Designing a minibinder against a Panacea domain-containing protein from Bacillaceae

Target sequence: MVKDILDISAALKKMYHSIYETTADFTEMKLHKMLYFAQKTHYMHFGEWLFNEDFEGWIHGPVNRKVRDAFVILPYNAITELTEKEEFTLREVTFEYGKYTAWELREMSHEEDAYKKSRVGLREDENGSEVINKQSIISDIRDNDYEDWNCEVH

Starting binder sequence: MKKIIPDEDLTPEERERRRRAERAIRRLRKLIVDLFDSMSEEGQKEALEAYREAHEEYLRIFAQ

Structure prediction before any mutation:
């Protein structure tokens, strides 16, 4: 059964705390970008979505409104039973993307064609909320082989 | 908080050792992904443990 994005968010925060021994820099912006790359990563590895909820292409990158609304109360010590695939994905994303600042992750998300497509017709400074299409995320995966995806960022 | 040691704080030999460790982790990742559905549940758990241990070893050496 596919988990709710908030369960994944809490598990990601817990993984982050476990690896980096803090959540002081685990900002809302950082969480949203790490969730986006976790979703992409999970599909790339296993052909499955980590969660069913969609992201919207906001001015500063992918955003999910449920996550935005719940961020302030998001626990870092939740007991969420992860499948092996889920744990693998969250560990990889925390290691590979968690080392970047929120700003760096924002820049990386802006390079995603799926994000760019959600912004078509908007000015750079214009707010927008178009859904980032799952098929566009799949296209981004297919344009890159697995090794290029393996955090060969910049 | 653990932070990855910046490249400027490493000797050229240490940078090369780090790059080899990173390649080893990427190769392990690819192997696990490619074989995941062919593993037993016990094998999957063992692979996750090996993956976790590889990352922890990396952080022990290259983070401060």
């Amino acid at each position: 059964m596919v988990k709710d994005i908030l369960d994944i968010s809490a598990a990601l925060k817990k993984m982050y705390h476990s690896i980096y021994e803090t959540t002081a820099d685990f900002t809302e912006m950082k969480l949203h970008k790490m969730l986006y790359f976790a979703q992409k990563t999970h599909y790339m590895h296993f052909g499955e979505w980590l969660f069913n909820e969609d992201f919207e292409g906001w001015i500063h990158g992918p955003v999910n409104r449920k996550v935005r609304d719940a961020f302030v109360i998001l626990p870092y010590n939740a007991i969420t039973e992860l499948t092996e695939k889920e744990e693998f994905t969250l560990r990889e994303v925390t290691f590979e993307y968690g080392k970047y600042t929120a700003w760096e992750l924002r820049e990386m998300s802006h390079e995603e064609d799926a994000y760019k497509k959600s912004r078509v017709g908007l000015r750079e400074d214009e707010n927008g909320s178009e859904v980032i299409n799952k098929q566009s995320i799949i296209s981004d995966i297919r344009d890159n082989d697995y090794e290029d995806w393996n955090c060969e960022v910049h | 908080m653990k932070k990855i040691i910046p490249d400027e704080d490493l000797t050229p030999e240490e940078r090369e050792r780090r790059r080899r460790a990173e390649r080893a982790i990427r190769r392990l990742r690819k192997l696990i992904v490619d074989l995941f559905d062919s593993m037993s549940e016990e094998g999957q758990k063992e692979a996750l443990e090996a993956y976790r241990e590889a990352h922890e070893e990396y952080l022990r050496i290259f983070a401060q």

All structures and outcomes here are computed predictions, not experimental measurements.

Problem: The starting binder is the first template, the best design so far. How does it respond to Phe36→Trp in helix 1 with Lys45→Leu and Tyr51→Phe in helix 2?

Solution: Predicted affinity decreases, so the template stays. The new side chains keep the same target neighbors, but the binder's Arg29 and Asp37 lose their salt bridges to target Glu96 and Lys85. These losses may matter, though no single change can be blamed.

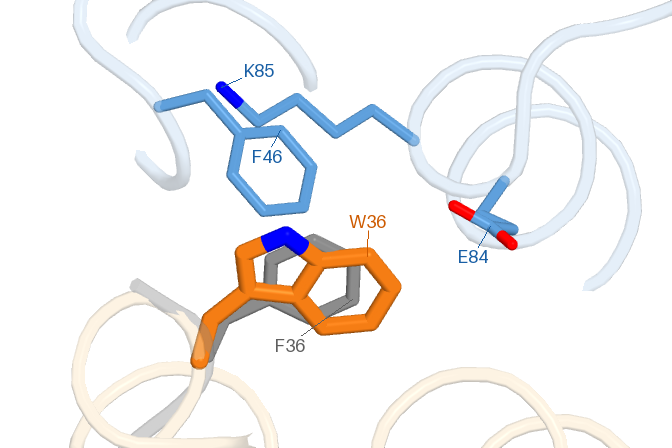
Phe36→Trp beside target Phe46, Glu84 and Lys85, with the old side chain gray, the new one orange and target residues blue. Dashes in these pictures mark polar contacts in a single prediction; a bond that most other predictions lack is treated as absent in the text.

Problem: What follows from Glu16→Arg in helix 1 with His55→Asn and Leu59→Tyr in helix 2?

Solution: The changes are predicted to be severely damaging and are dropped. In the template, Glu16 has no lasting target contact, while His55 and Leu59 rest on target Phe95. Small, polar Asn may suit that ring poorly, but the variant cannot be placed reliably on the target, so its contacts offer no explanation.

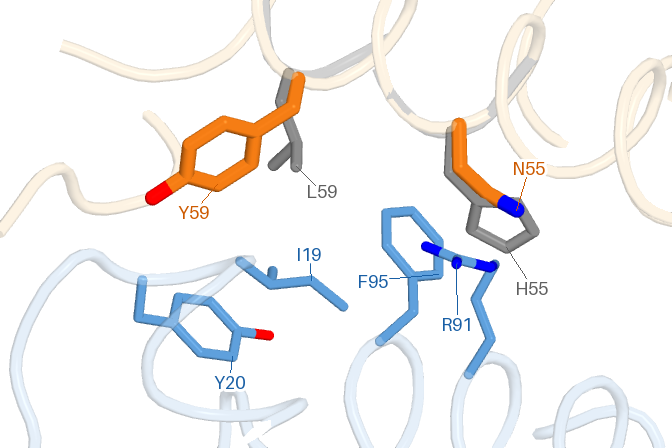
Leu59→Tyr and His55→Asn overlaid on the template's pose, near target Ile19, Tyr20, Arg91 and Phe95.

Problem: How does the binder fare with Arg26→Tyr in helix 1 plus Tyr51→Met and Tyr58→Met in helix 2?

Solution: It is expected to be a much weaker binder, and the template stands. Position 26 trades a salt bridge with target Glu152 for glancing contacts. Met51 keeps target Phe88 but loses Glu92. Met58 still meets target Phe95, though the binder's Ile25 no longer does. Losing a charge and both aromatic rings in helix 2 may all contribute.

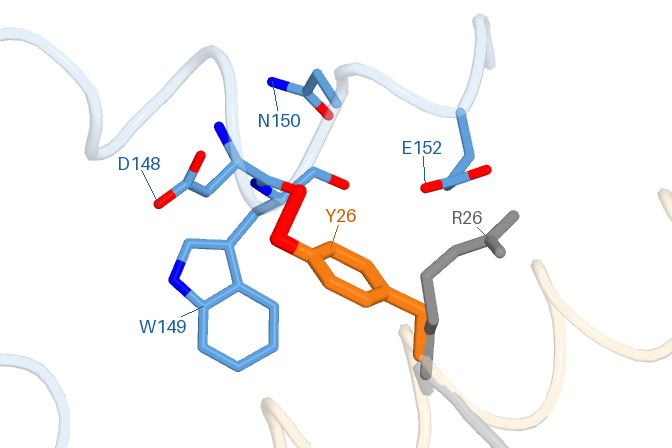
Arg26→Tyr near target Asp148, Trp149, Asn150 and Glu152.

Problem: The next step combines Lys30→His in helix 1 with Arg52→Ile and Tyr58→Phe in helix 2. What happens?

Solution: This set is predicted to impair binding and is not kept. Ile52 removes a positive charge beside target Arg91, which seems favorable, and Lys30 had only grazed the target. However, the binder shifts, and both Phe58 and its Ile25 lose target Phe95, perhaps outweighing any relief from repulsion.

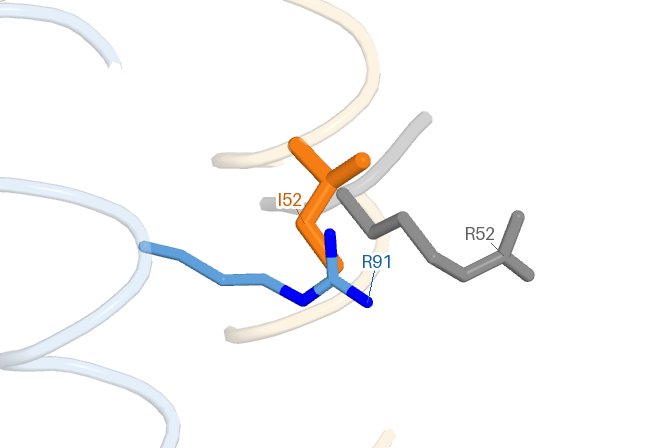
Arg52→Ile beside target Arg91.

Problem: What does His55→Val, in helix 2, do alone?

Solution: Predicted affinity increases, and Val55 enters the template. Like His, it lies against target Phe95, while the binder's Leu59 leaves that ring. No new contact explains the gain, but a compact nonpolar side chain may fit this hydrophobic spot better than a polar imidazole.

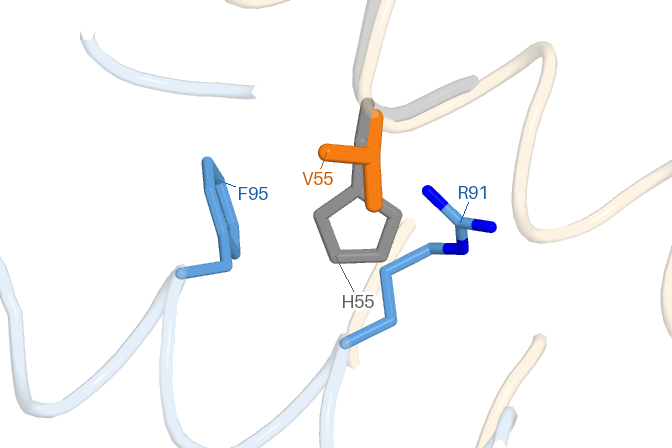
His55→Val near target Arg91 and Phe95.

Problem: How is the complex affected by Ile32→Gln in helix 1?

Solution: The change is predicted to destabilize it greatly, so Ile32 stays. Both residues contact target Phe88, but Gln brings an amide to an aromatic surface, where it probably sheds water without finding a hydrogen-bond partner. A new salt bridge from binder Glu22 to target Lys99 does not compensate.

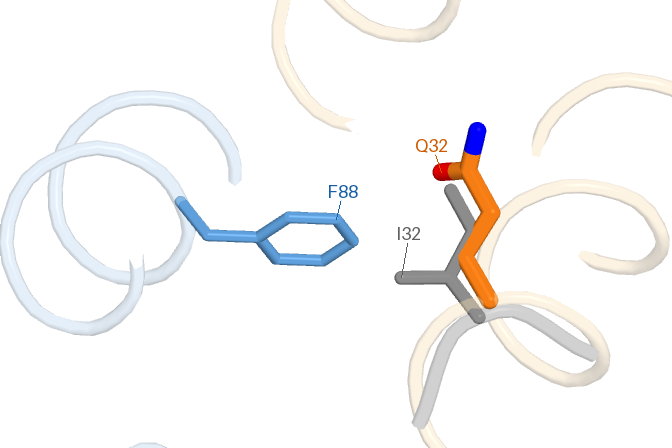
Ile32→Gln beside target Phe88.

Problem: What is the effect of Lys2→Met in the N-terminal loop, Lys30→Glu in helix 1 and Val55→Ala in helix 2?

Solution: Predicted affinity decreases sharply, and none is retained. Lys2 forms a salt bridge with target Glu21 and a backbone hydrogen bond with target Tyr20, whereas Met2 merely brushes the target. Glu30 gives up contact with target Trp149, and Ala55 offers target Phe95 less surface. Any of these could contribute.

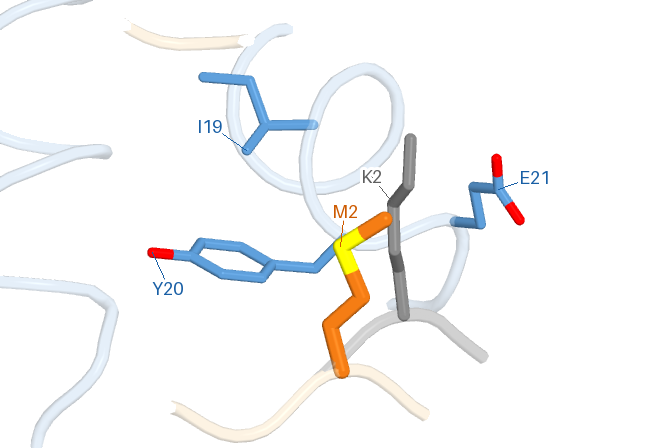
Lys2→Met near target Ile19, Tyr20 and Glu21.

Problem: This step makes Tyr51→His, Val55→Leu and Leu59→Tyr, all in helix 2. What results?

Solution: The variant is expected to be a weaker binder, leaving the template in place. His51 hydrogen-bonds to target Glu92 but loses Arg91, which Leu55 now reaches. Position 59 moves from target Ile19 to Tyr20 and Phe95, and binder Arg29 stops resting on target Glu96. These exchanges do not clearly explain the decline.

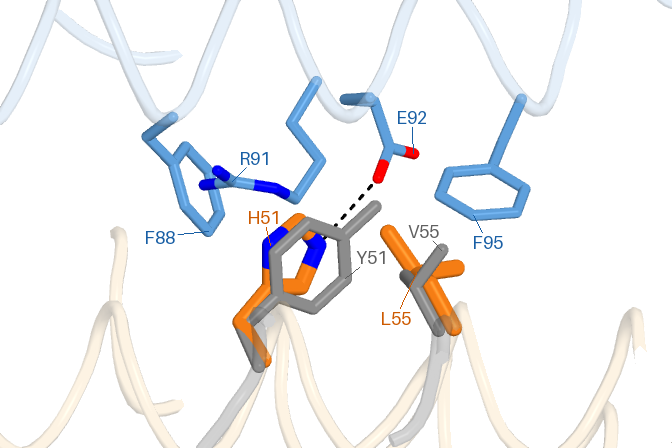
Tyr51→His and Val55→Leu near target Phe88, Arg91, Glu92 and Phe95.

Problem: How do Lys2→Leu, Arg29→Lys in helix 1 and Leu59→Glu act together?

Solution: They are predicted to impair binding severely and are discarded. Leu2 loses the hold on target Tyr20 and Glu21. Arg29 pairs with both Glu92 and Glu96 of the target, but Lys, lacking the broad guanidinium group, keeps only the Glu92 bridge. Glu59 sets a charge against nonpolar target Ile19. Each is a plausible cost.

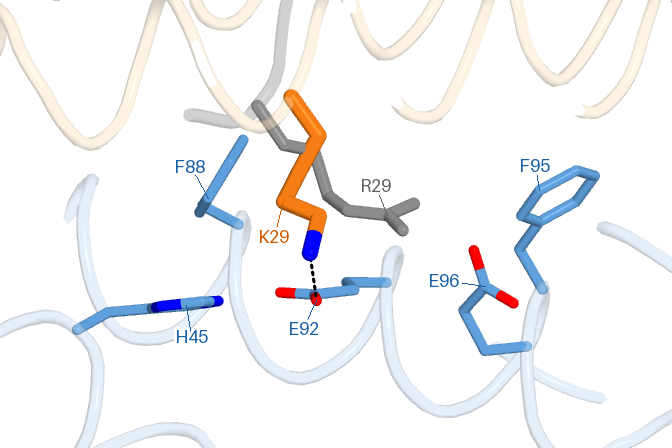
Arg29→Lys near target Phe88, Glu92 and Glu96.

Problem: What comes of Arg29→Tyr and Val33→Pro in helix 1, with Leu59→Phe?

Solution: The combination is predicted to be highly damaging and is set aside. Contacts actually spread: Tyr29 adds target Phe95, Pro33 adds Phe46, and Phe59 adds Tyr20 and Phe95. Yet Tyr29 replaces its predecessor's salt bridges with a hydrogen bond to target Glu96, and proline, having no backbone NH, may distort the helix.

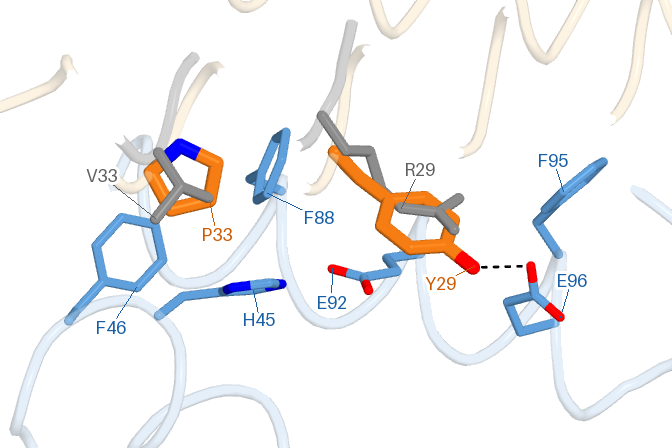
Arg29→Tyr and Val33→Pro near target His45, Phe46, Phe88, Glu92, Phe95 and Glu96.

Problem: What happens with Ile25→Val, Arg29→Lys and Asp34→Glu, all in helix 1?

Solution: These changes are predicted to destabilize the complex, so the template remains. Val25 still touches target Phe95 with a smaller side chain, and position 34 has no persistent contact either way. Lys29 again keeps target Glu92 and loses Glu96, which suggests, without isolating the effect, that Arg fits better.

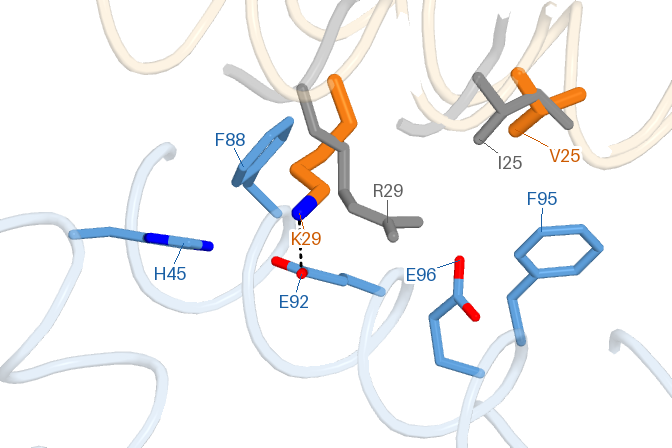
Arg29→Lys and Ile25→Val near target Phe88, Glu92, Phe95 and Glu96.

Problem: What does Tyr51→His do by itself?

Solution: Predicted affinity decreases steeply, and Tyr51 stays. His keeps target Phe88 and Arg91 and hydrogen-bonds to Glu92, but no longer packs against that glutamate. Binder Arg29 also trades its packing on target Glu96 for His45. In this template, the hydrogen bond apparently cannot make up for the smaller ring and the rearrangement.

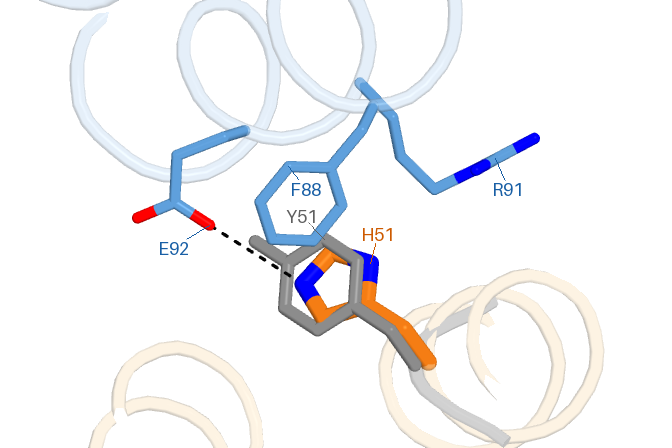
Tyr51→His beside target Phe88, Arg91 and Glu92.

Problem: How does the template respond to Glu14→Gln in helix 1 with Gln44→Arg and Leu59→Tyr in helix 2?

Solution: The set is predicted to improve binding, and all three changes join the template. Arg44 forms a salt bridge with target Glu84, where Gln had no stable contact. Tyr59 keeps target Ile19, adds Phe95 and Tyr20, and hydrogen-bonds to the latter. Position 14 stays off the interface. Arg44 and Tyr59 are the likely contributors, although Tyr59 also appeared in weaker combinations.

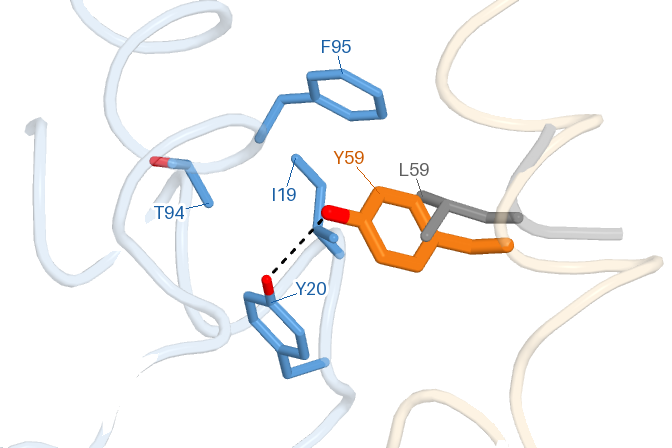
Leu59→Tyr near target Ile19, Tyr20, Thr94 and Phe95.

Problem: What is the result of Tyr51→Lys alone?

Solution: The variant is expected to be a far weaker binder and is not adopted. Lys51 keeps target Phe88 and gains a salt bridge with Glu92, but loses Arg91. The binder shifts, and its Met1 and Lys2 let go of target Thr22 and Tyr20. A flexible, charged chain seems a poor substitute for a ring here.

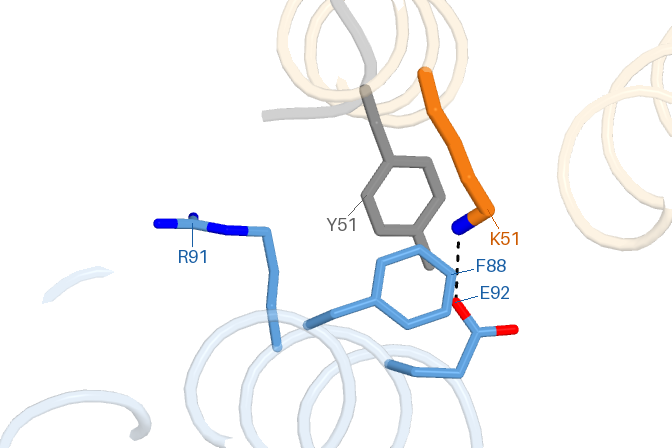
Tyr51→Lys beside target Phe88, Arg91 and Glu92.

Problem: How does Asp37→Trp, in helix 1, affect the complex?

Solution: It is predicted to destabilize the complex markedly, so Asp37 remains. Asp only skims target Lys85 in this template, while Trp lies against it. The extra contact does not explain the loss; possibly an acid near that lysine helps even at a distance, or the bulky ring fits awkwardly.

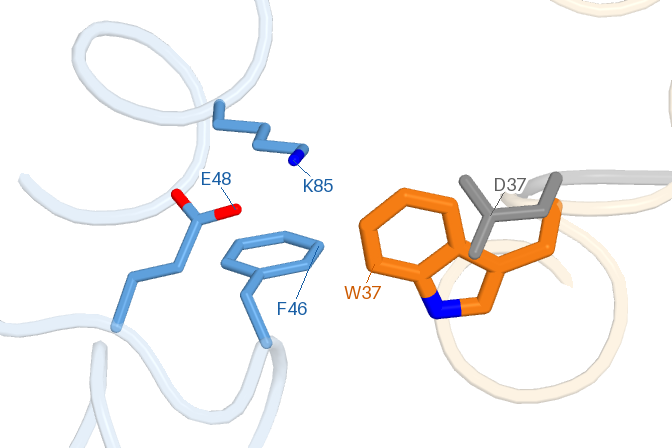
Asp37→Trp near target Phe46, Glu48 and Lys85.

Problem: What follows from Tyr51→His, Val55→Leu and Tyr58→Trp in helix 2?

Solution: They are predicted to be tolerated, with about the same binding, and the template is unchanged. His51 trades target Arg91 for a hydrogen bond to Glu92. Leu55 gains target Phe95, while Trp58 loses it. As the binder shifts, its Lys2 leaves target Tyr20 and its Met1 and Ile4 reach target Lys99. Gains and losses may cancel.

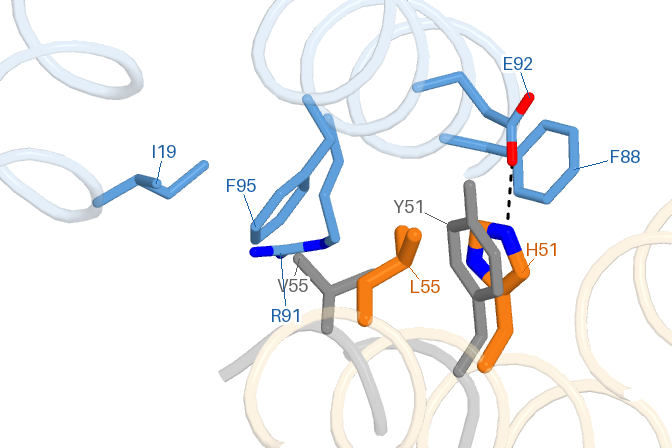
Tyr51→His and Val55→Leu near target Ile19, Phe88, Arg91, Glu92 and Phe95.

Problem: What does Phe36→Trp do on its own?

Solution: The change is predicted to be tolerated but brings no clear gain, so Phe36 stays. Trp keeps target Phe46 and Lys85 and extends to Glu84 and Phe88, while binder Arg44 stops packing on that glutamate. The site appears to accept either ring, hinting that the first step's decline involved its other changes.

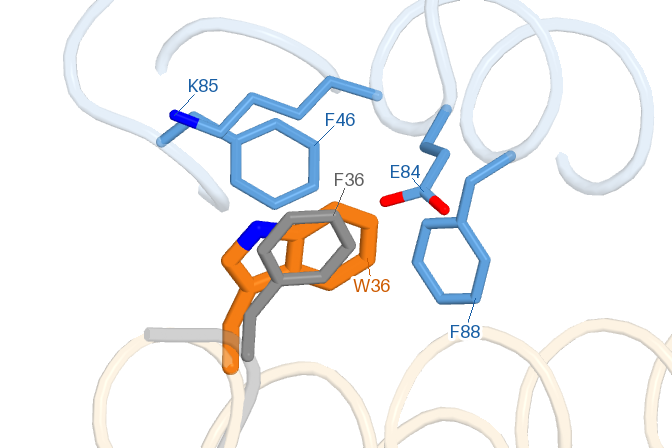
Phe36→Trp near target Phe46, Glu84, Lys85 and Phe88.

Problem: What is the effect of Tyr51→His and Tyr58→Trp with Ala63→Leu in the C-terminal loop?

Solution: Together they are predicted to be advantageous and are carried forward. Leu63 reaches target Ile19 and Tyr20, where Ala had no lasting contact. His51 keeps target Phe88 and hydrogen-bonds to both Arg91 and Glu92, and Trp58 holds target Phe95. Binder Lys2 and Tyr59 lose their hydrogen bonds to target Tyr20. Since His51 alone was damaging in an earlier template, its value probably depends on its neighbors. Leu63 may help, but is never tested separately.

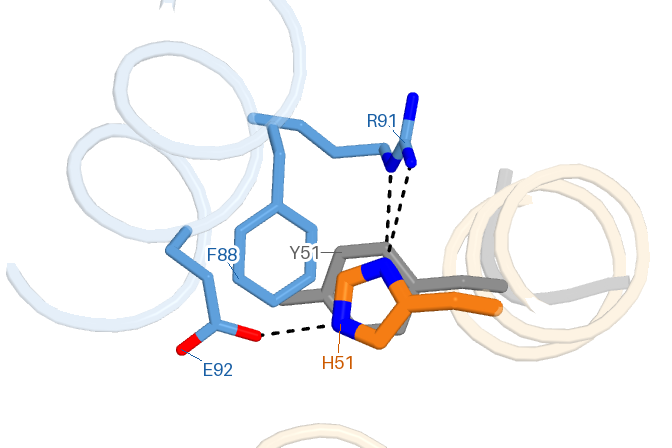
Tyr51→His beside target Phe88, Arg91 and Glu92.

This design is the best overall and is expected to be a much stronger binder than the starting one: MKKIIPDEDLTPEQRERRRRAERAIRRLRKLIVDLFDSMSEEGRKEALEAHREAVEEWYRIFLQ

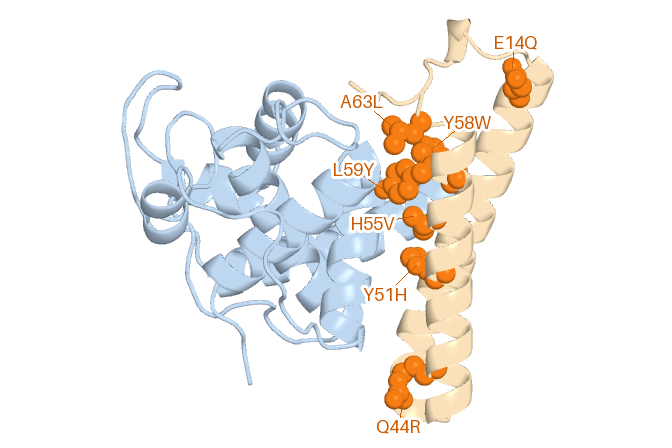
The final complex, with the target pale blue, the binder pale orange and side chains that differ from the start as orange spheres.

The predictions favor nonpolar cover for the target's helical Phe88 and Phe95. Binder Ile32, Val33 and Leu48 surround the former, and Ile25, Val55, Trp58 and Tyr59 the latter. Single changes support Ile over Gln at 32 and Val over His at 55. An aromatic ring at binder position 36 suits target Phe46, and large hydrophobic residues at 59 and 63 appear to suit the patch at target Ile19 and Tyr20.

Around this core, the favored designs pair positive binder residues with target acids: Lys2 with Glu21, Arg44 with Glu84, Arg29 with Glu92 and, in the final design, Arg26 with Glu96. Binder position 51, beside target Phe88, Arg91 and Glu92, favors Tyr, with His competitive only alongside other changes.

The predictions argue against Gln at binder position 32, Lys at 51 and Trp at 37. With less certainty, because the changes came in groups, they also disfavor removing Lys2 or Arg29, placing a charge at 59 and putting proline in helix 1. Added contacts alone do not ensure higher predicted affinity.